# Refining an antibody against succinate dehydrogenase assembly factor 2

The target was succinate dehydrogenase assembly factor 2 from Teredinibacter turnerae, and the binder was an antibody Fv.

Target sequence: MDINRLRWASRRGMLELDLVLLPFLENHFHSLNAEDQRFFETLLECEDQDLFNWFLRKNLPDDENLRRIVTIILSHTGLQDGR

Starting heavy and light chains: VH: EVQLQQSGPELVKPGASVKMSCKASGYTLTLNVIHWVKQKPGQGLEWIGYIILYNGDAKYNEKFKGKATLTSDKSSSTAYMELSSLTSEDSAVYYCARLSFDYYWGQGTLVTVSA VL: DIVMTQSPATLSVTPGDRVSLSCRASQSIRDYVHWYRQKSHESPRLLIKYASTLESGIPSRFSGSGSGSDFTLSINSVEPEDVGVYYCQNSGGSPITFGSGTKLEIK

Structure prediction before any mutation:
């Protein structure tokens, strides 16, 4: 998937999510292996309610692949545990 | 119960500064983005900017750079806005608000600039 | 800046009327539009998010439609408590901008 389509999909129109997803895309997506890049693309298909709960409430997803990419994103965004 | 509780009305002189507060309570998350919105009497809504409570990062509408300063106190979950060099054009109700997810608005702080 | 143009500026109606309020963005913002009602002496209250999603607790007589740059808020049977000013909000671009409002009043 090209970077412009990724930007389009990463921009959610919810500021909190845009502050998490867009910086990660710009700064870290290209350092992911191909499998994790595919997990990121899959994550962008999820609803904003789920993304908000996973990133902003740290209620991690049940799905193993989504949990992996969510955890990677959280480790890069400065949204630390309990902080 | 989610609340954004704003400080009380302010009557201030031209040229002075005023600082108002917005306490966020009932939220269960550390990332909380608080927006500020101006409404002059009988007029529409004008976005001033936002602040991220947990780290104090702020973004401003260009129109309000130099006029408004946004700060936060993470430990009290309180956002602050200071308006400087007040003129009659700054007389308005100022809201703090969430403009995503739960969309809650504070009750507003009336600022009246009068000689 | 994305300009949000609302029309009409004022709408005078009779209870039971079906009404439509228009909001047009100066460029495409997908469905990243929210609608608020502000009653006299109150803070704005969200009615519709993302162009068409009804907020919890809002009566089903309210609905929203549109995408891209042309959006509509509809009230299928106006009630007296619907009096107020209705604002659309751009959430798809920076800075955040509001329309100038449509004042709904009862004849």
């Amino acid at each position: 998937m090209d970077i412009n389509r990724l930007r389009w999909a990463s921009r959610r129109g919810m500021l909190e999510l845009d502050l998490v997803l867009l910086p990660f895309l710009e700064n870290h997506f290209h350092s992911l292996n191909a499998e994790d890049q595919r997990f990121f693309e899959t994550l962008l298909e999820c609803e904003d309610q789920d993304l908000f709960n996973w990133f902003l409430r740290k209620n991690l997803p049940d799905d193993e692949n989504l949990r992996r990419i969510v955890t990677i994103i959280l480790s890069h965004t400065g949204l630390q545990d309990g902080r | 119960e989610v609340q954004l509780q704003q400080s009380g009305p302010e009557l201030v002189k031209p040229g002075a500064s005023v600082k108002m507060s917005c306490k966020a309570s009932g939220y269960t998350l550390t990332l909380n983005v608080i927006h500020w919105v101006k409404q002059k009497p009988g007029q529409g809504l004008e976005w001033i900017g936002y602040i991220i409570l947990y780290n104090g990062d702020a973004k401003y509408n260009e129109k309000f750079k130099g006029k408004a300063t946004l700060t936060s106190d993470k430990s009290s979950s309180t956002a602050y806005m200071e308006l400087s060099s007040l003129t009659s054009e700054d007389s308005a109700v100022y809201y703090c608000a969430r403009l995503s997810f739960d969309y809650y608005w504070g009750q507003g702080t009336l600022v009246t600039v009068s000689a | 800046d994305i300009v949000m143009t609302q029309s009409p500026a004022t709408l005078s109606v009779t209870p039971g009327d079906r009404v439509s309020l228009s909001c047009r963005a100066s460029q495409s913002i997908r469905d990243y539009v929210h609608w608020y009602r502000q009653k006299s002496h109150e803070s704005p209250r969200l009615l519709i998010k993302y162009a068409s999603t009804l907020e919890s607790g809002i009566p089903s007589r309210f609905s929203g439609s549109g995408s891209g740059s042309d959006f509509t808020l509809s009230i299928n049977s106006v009630e007296p408590e619907d009096v107020g000013v209705y604002y659309c909000q751009n959430s798809g671009g920076s800075p955040i901008t509001f329309g100038s409002g449509t004042k709904l009043e009862i004849k």

Numbering runs sequentially along each chain. In the starting model, the light chain met target W8 and the R11–G13 loop, while the heavy chain covered target M14, L15, E16, L19, F52 and their surroundings.

All structures and binding effects here are computed estimates that only experiments could confirm. Each design was built from, and compared with, the best so far, called the incumbent.

## Design 1

Heavy Y50N + S100N + F101L was predicted to weaken binding sharply, and no reliable pose emerged. Heavy Y50 had rested on target L15, heavy S100 had hydrogen-bonded to target E16, and heavy F101 had lain against target Q49, F52 and R57. Removing two rings may have cost too much packing.

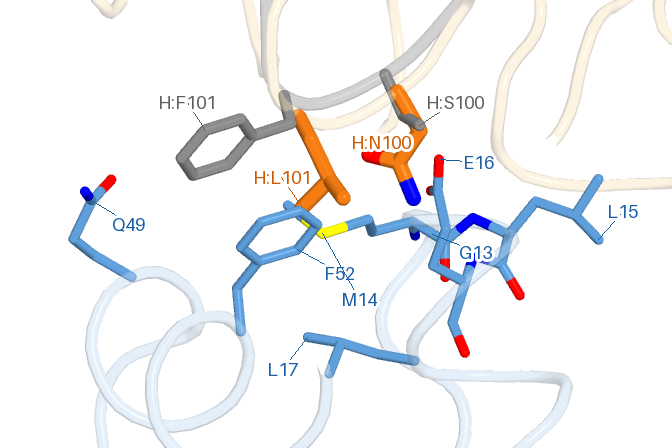
Heavy F101L and S100N on the earlier pose near target M14, E16 and F52, with old side chains gray, new ones orange and target residues blue. These views use one predicted model apiece and draw its polar contacts as dashes; some don't hold up in repeat predictions, and the text doesn't count them.

## Design 2

With heavy L29I + S100V, predicted affinity fell steeply, leaving the pose uncertain. Isoleucine branches closer to the backbone than the leucine that had contacted target F52 and L56. Valine lacks serine's hydroxyl for bonding to target E16. Either could have mattered.

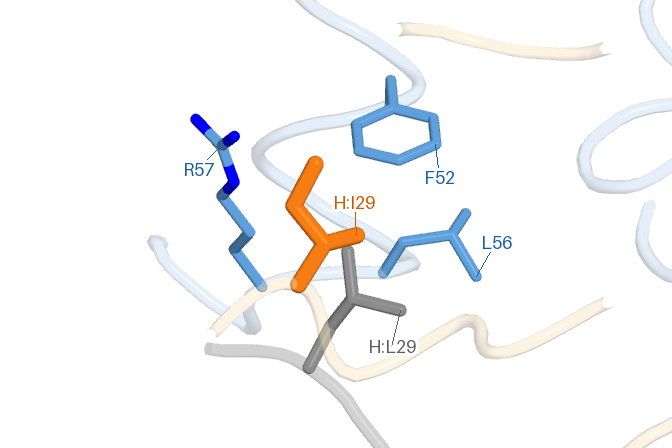
Heavy L29I on the earlier pose beside target F52, L56 and R57.

## Design 3

Heavy Y54P + R98K + light R30D was computed to be highly unfavorable, with no dependable pose. Heavy Y54 had only grazed the target, but heavy R98 had formed a salt bridge with target E16, and light R30 had contacted target W8's backbone and lain against that residue. Lysine keeps the charge with less reach, whereas aspartate reverses it.

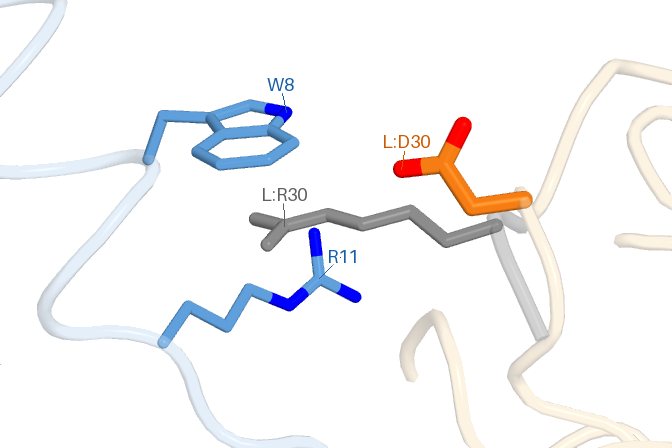
Light R30D on the earlier pose near target W8 and R11.

## Design 4

Heavy L31Q + light Y50L was predicted to diminish binding greatly, and placement became uncertain. Heavy L31 had nestled against target E16, L56 and L79, a partly greasy patch that may suit glutamine poorly. Light Y50 had only skirted the target.

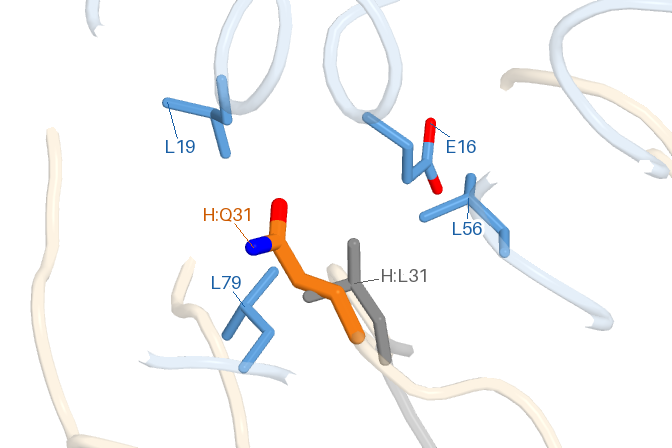
Heavy L31Q with target E16, L19, L56 and L79.

## Design 5

Predicted affinity dropped far after heavy F101H + light R30M, again without a trustworthy pose. Histidine offered target F52 a smaller, more polar ring, and methionine could not reproduce arginine's hydrogen bond to the target W8 backbone.

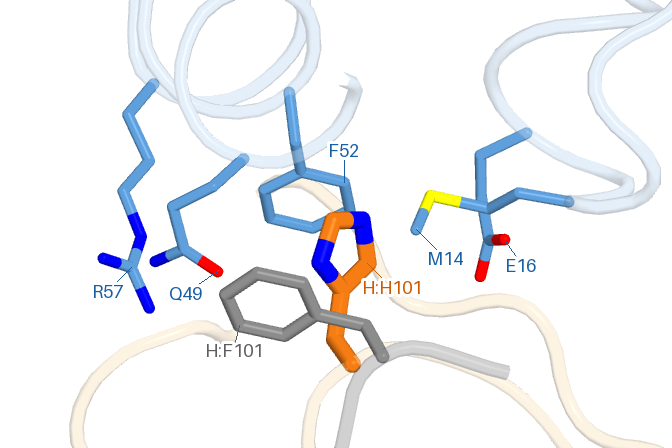
Heavy F101H on the earlier pose near target Q49, F52 and R57.

## Design 6

Heavy V33I + light G92F was predicted to strengthen binding, and became the incumbent. Heavy I33 kept valine's partners, target L15 and E16, with one more carbon. Light F92 preserved the backbone hydrogen bond to target R11 and added packing there. The extra bulk plausibly outweighed lost contacts with target L19 and R12.

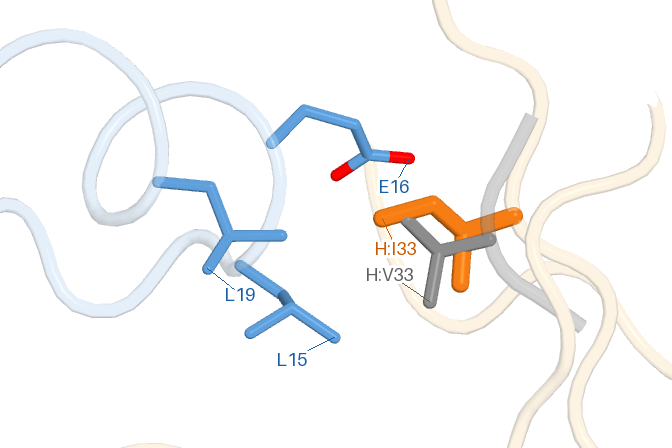
Heavy V33I beside target L15, E16 and L19.

## Design 7

Heavy T28I + light Y32A was computed to be unfavorable. Heavy position 28 stayed peripheral. Light Y32 had covered target R11–G13 and hydrogen-bonded to the R11 backbone, whereas alanine scarcely reached the loop, the likelier cause.

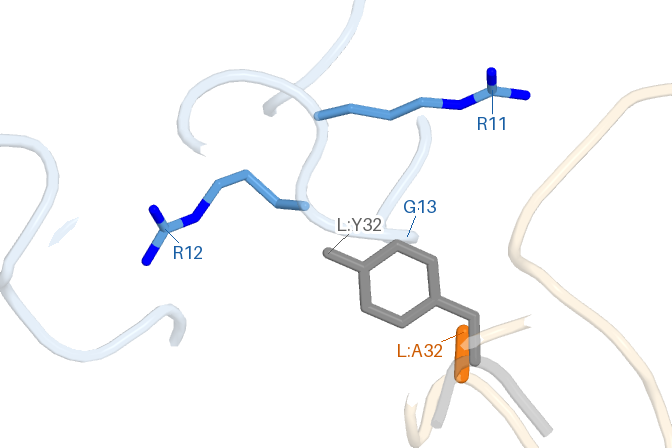
Light Y32A with target R11, R12 and G13.

## Design 8

Under heavy I52L + light Y32Q, predicted affinity fell. Heavy position 52 remained at the margin of target L19. Light Q32 bonded to the target R12 backbone but packed only against G13, suggesting that a hydrogen bond did not replace the ring's coverage.

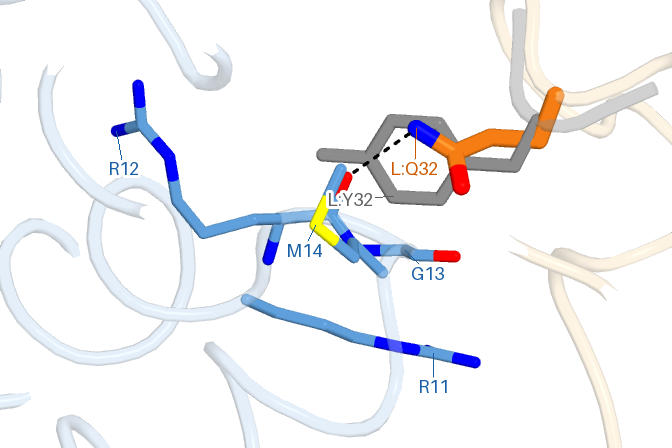
Light Y32Q beside target R11 through M14.

## Design 9

Heavy T30I + light R30L was predicted to weaken binding severely, and the pose was unresolved. Threonine had hydrogen-bonded to the target F55 backbone, and arginine to that of target W8. Neither hydrocarbon side chain could do so.

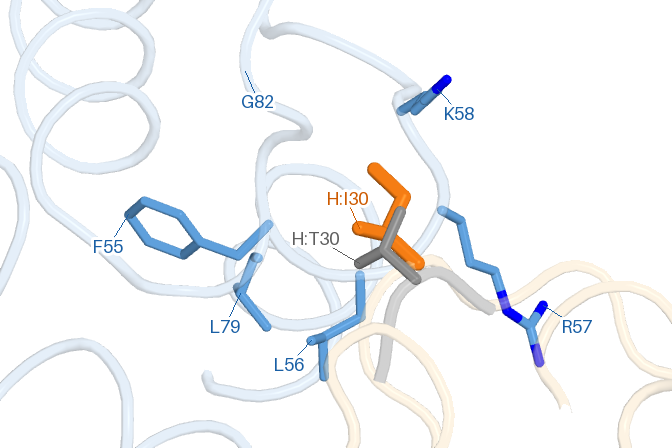
Heavy T30I near target F55, L56 and K58.

## Design 10

Heavy Y54H + F101Y + light Y32N left predicted affinity about unchanged, so the incumbent stayed. Heavy Y101 kept its packing and added a hydrogen bond to target R57. Heavy H54 lost contact with target D81, and light N32 largely withdrew from target R11–G13. Gains and losses may have cancelled.

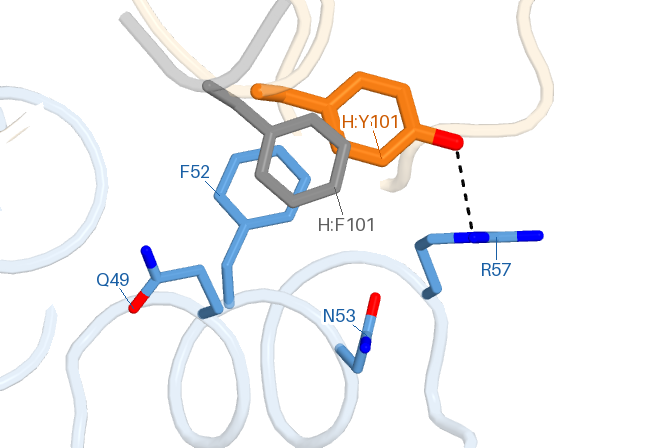
Heavy F101Y among target Q49, F52, N53 and R57.

## Design 11

Heavy L29A + F101Y was predicted to boost binding and was carried forward. Heavy A29 still touched target F52 and L56, though no longer R57. Heavy Y101 again hydrogen-bonded to target R57, this time with the light Y32 ring retained. That hydroxyl probably helped, although it was never tested alone.

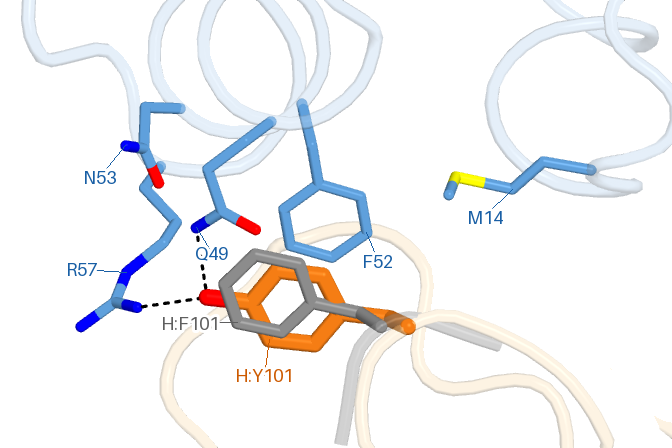
Heavy F101Y with target M14, F52 and R57.

## Design 12

Heavy I33V + S100W was computed to be strongly unfavorable, yielding no credible pose. Valine trimmed the side chain facing target L15 and E16, but had been tolerated at the start. Tryptophan more likely crowded serine's place beside target M14 and E16.

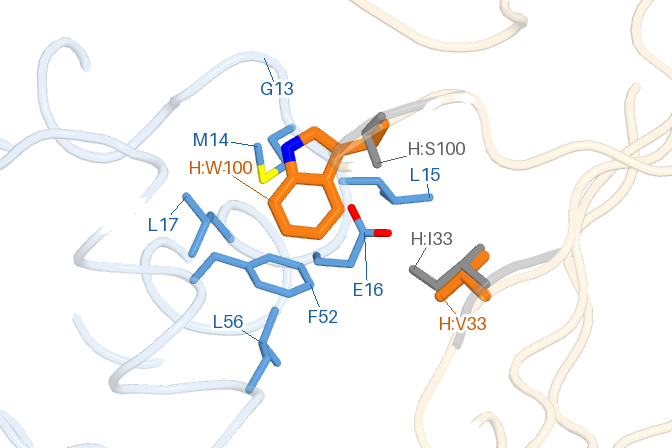
Heavy S100W and I33V on the earlier pose near target M14, L15 and E16.

## Design 13

Predicted affinity plunged with heavy A29S + I33V + light Y32F, and no pose was convincing. Serine brought polarity beside target F52 and L56, valine reduced bulk at target L15, and phenylalanine removed the hydroxyl bonding to target R11. Their individual effects could not be separated.

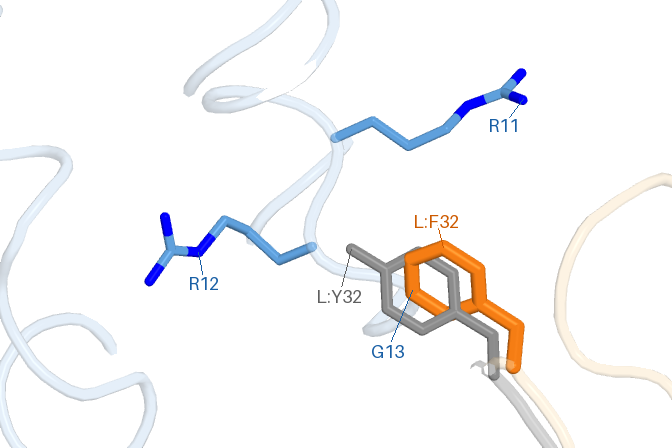
Light Y32F on the earlier pose beside target R11, R12 and G13.

## Design 14

With heavy A29L + light Y32F + S91G, predicted affinity rose, giving a new incumbent. Heavy L29 reached target F52 and R57, and the salt bridge between heavy R98 and target E16, which had lapsed, returned. Light G91 gave up a hydrogen bond to target G13. Light F32 still covered target R11–G13, so the tyrosine hydroxyl appeared dispensable.

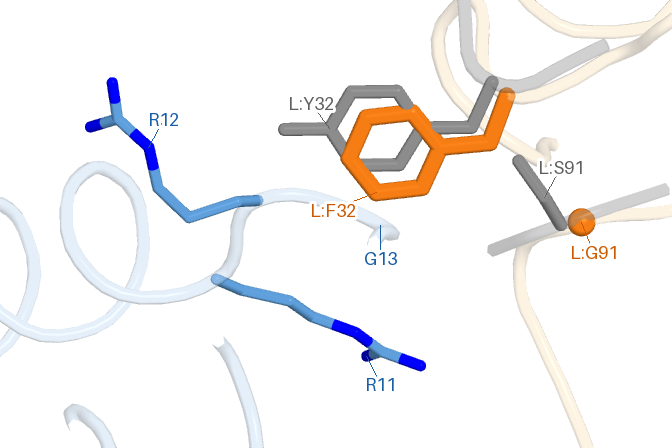
Light Y32F and S91G with target R11, R12 and G13.

## Design 15

Heavy L31R + Y50F was predicted to diminish binding substantially. The pose shifted: heavy R31 lost leucine's contacts with target E16, L56 and L79, and heavy F50 moved from target L15 to E16 and L79. A long, charged side chain may have fitted leucine's niche poorly.

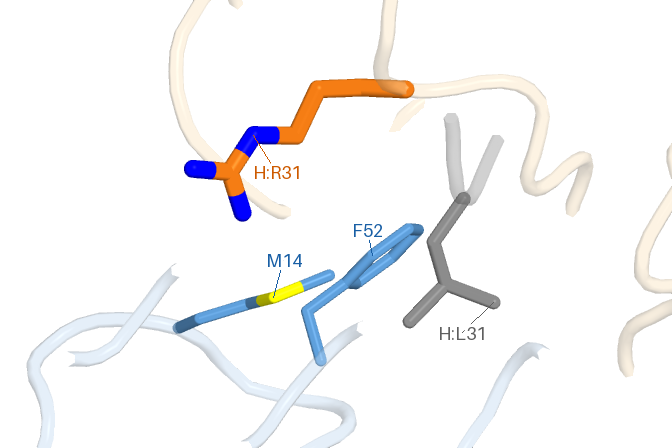
Heavy L31R near target M14 and F52, with the old binder laid onto the new pose.

## Design 16

Heavy Y54W + light R30N was computed to be very unfavorable. Heavy W54 lost tyrosine's packing against target L79. Light N30, probably too short, lost both the packing and the hydrogen bond at target W8.

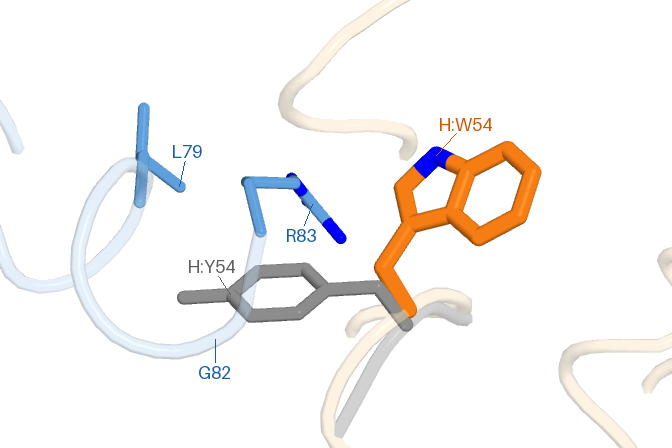
Heavy Y54W near target L79, G82 and R83.

## Design 17

Heavy T30P + light G91S + S94T was predicted to strengthen binding and became the incumbent. Light S91 restored the hydrogen bond to the target G13 backbone, light T94 just brushed target L15, and heavy Y54 gained contact with target Q80. Heavy P30, however, surrendered threonine's hydrogen bonds to target F55 and L56, and heavy L29 and L31 lost packing. Proline may have stiffened the loop, but contacts alone did not explain the gain.

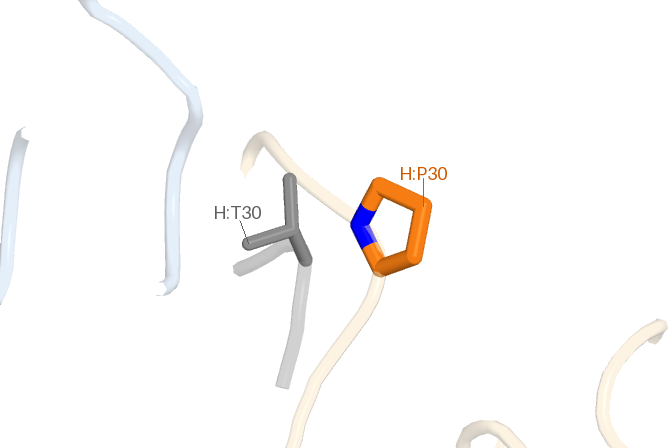
Heavy T30P, with the old binder laid onto the new pose and no target residue close enough to draw.

## The resulting antibody

Design 17 was the overall best, with a confidently modelled interface and far stronger predicted binding than the start. It carried heavy T30P + V33I + F101Y and light Y32F + G92F + S94T.

Final sequences: VH: EVQLQQSGPELVKPGASVKMSCKASGYTLPLNIIHWVKQKPGQGLEWIGYIILYNGDAKYNEKFKGKATLTSDKSSSTAYMELSSLTSEDSAVYYCARLSYDYYWGQGTLVTVSA VL: DIVMTQSPATLSVTPGDRVSLSCRASQSIRDFVHWYRQKSHESPRLLIKYASTLESGIPSRFSGSGSGSDFTLSINSVEPEDVGVYYCQNSFGTPITFGSGTKLEIK

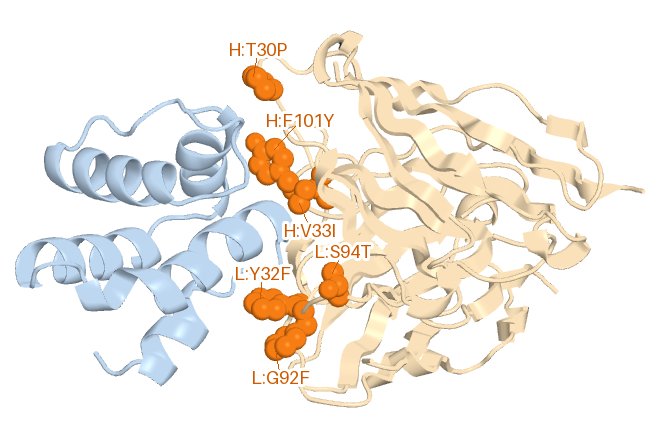
The final complex, with target pale blue, binder pale orange and side chains differing from the start as orange spheres.

## What the target wants

Along the target's R11–G13 loop, the predictions favored aromatic rings at light 32 and 92, with backbone hydrogen bonding from light Y50, S91 and F92. Target W8 appeared to need the reach and hydrogen-bond donors of light R30.

Target E16 was best served by positively charged heavy R98 and the small hydroxyl side chain of heavy S100. Target L15 suited hydrophobic packing from heavy I33 and Y50, and target M14 and F52 suited the ring of heavy Y101. In the final model, heavy Y54 lay along target L79–D81, while framework residue heavy K74 formed a salt bridge with target D81.

The predictions argued against replacing light R30 or heavy S100, putting polar residues at heavy 31, and, less consistently, removing the ring at light 32. Because replacements always came in groups, these preferences remain inferences.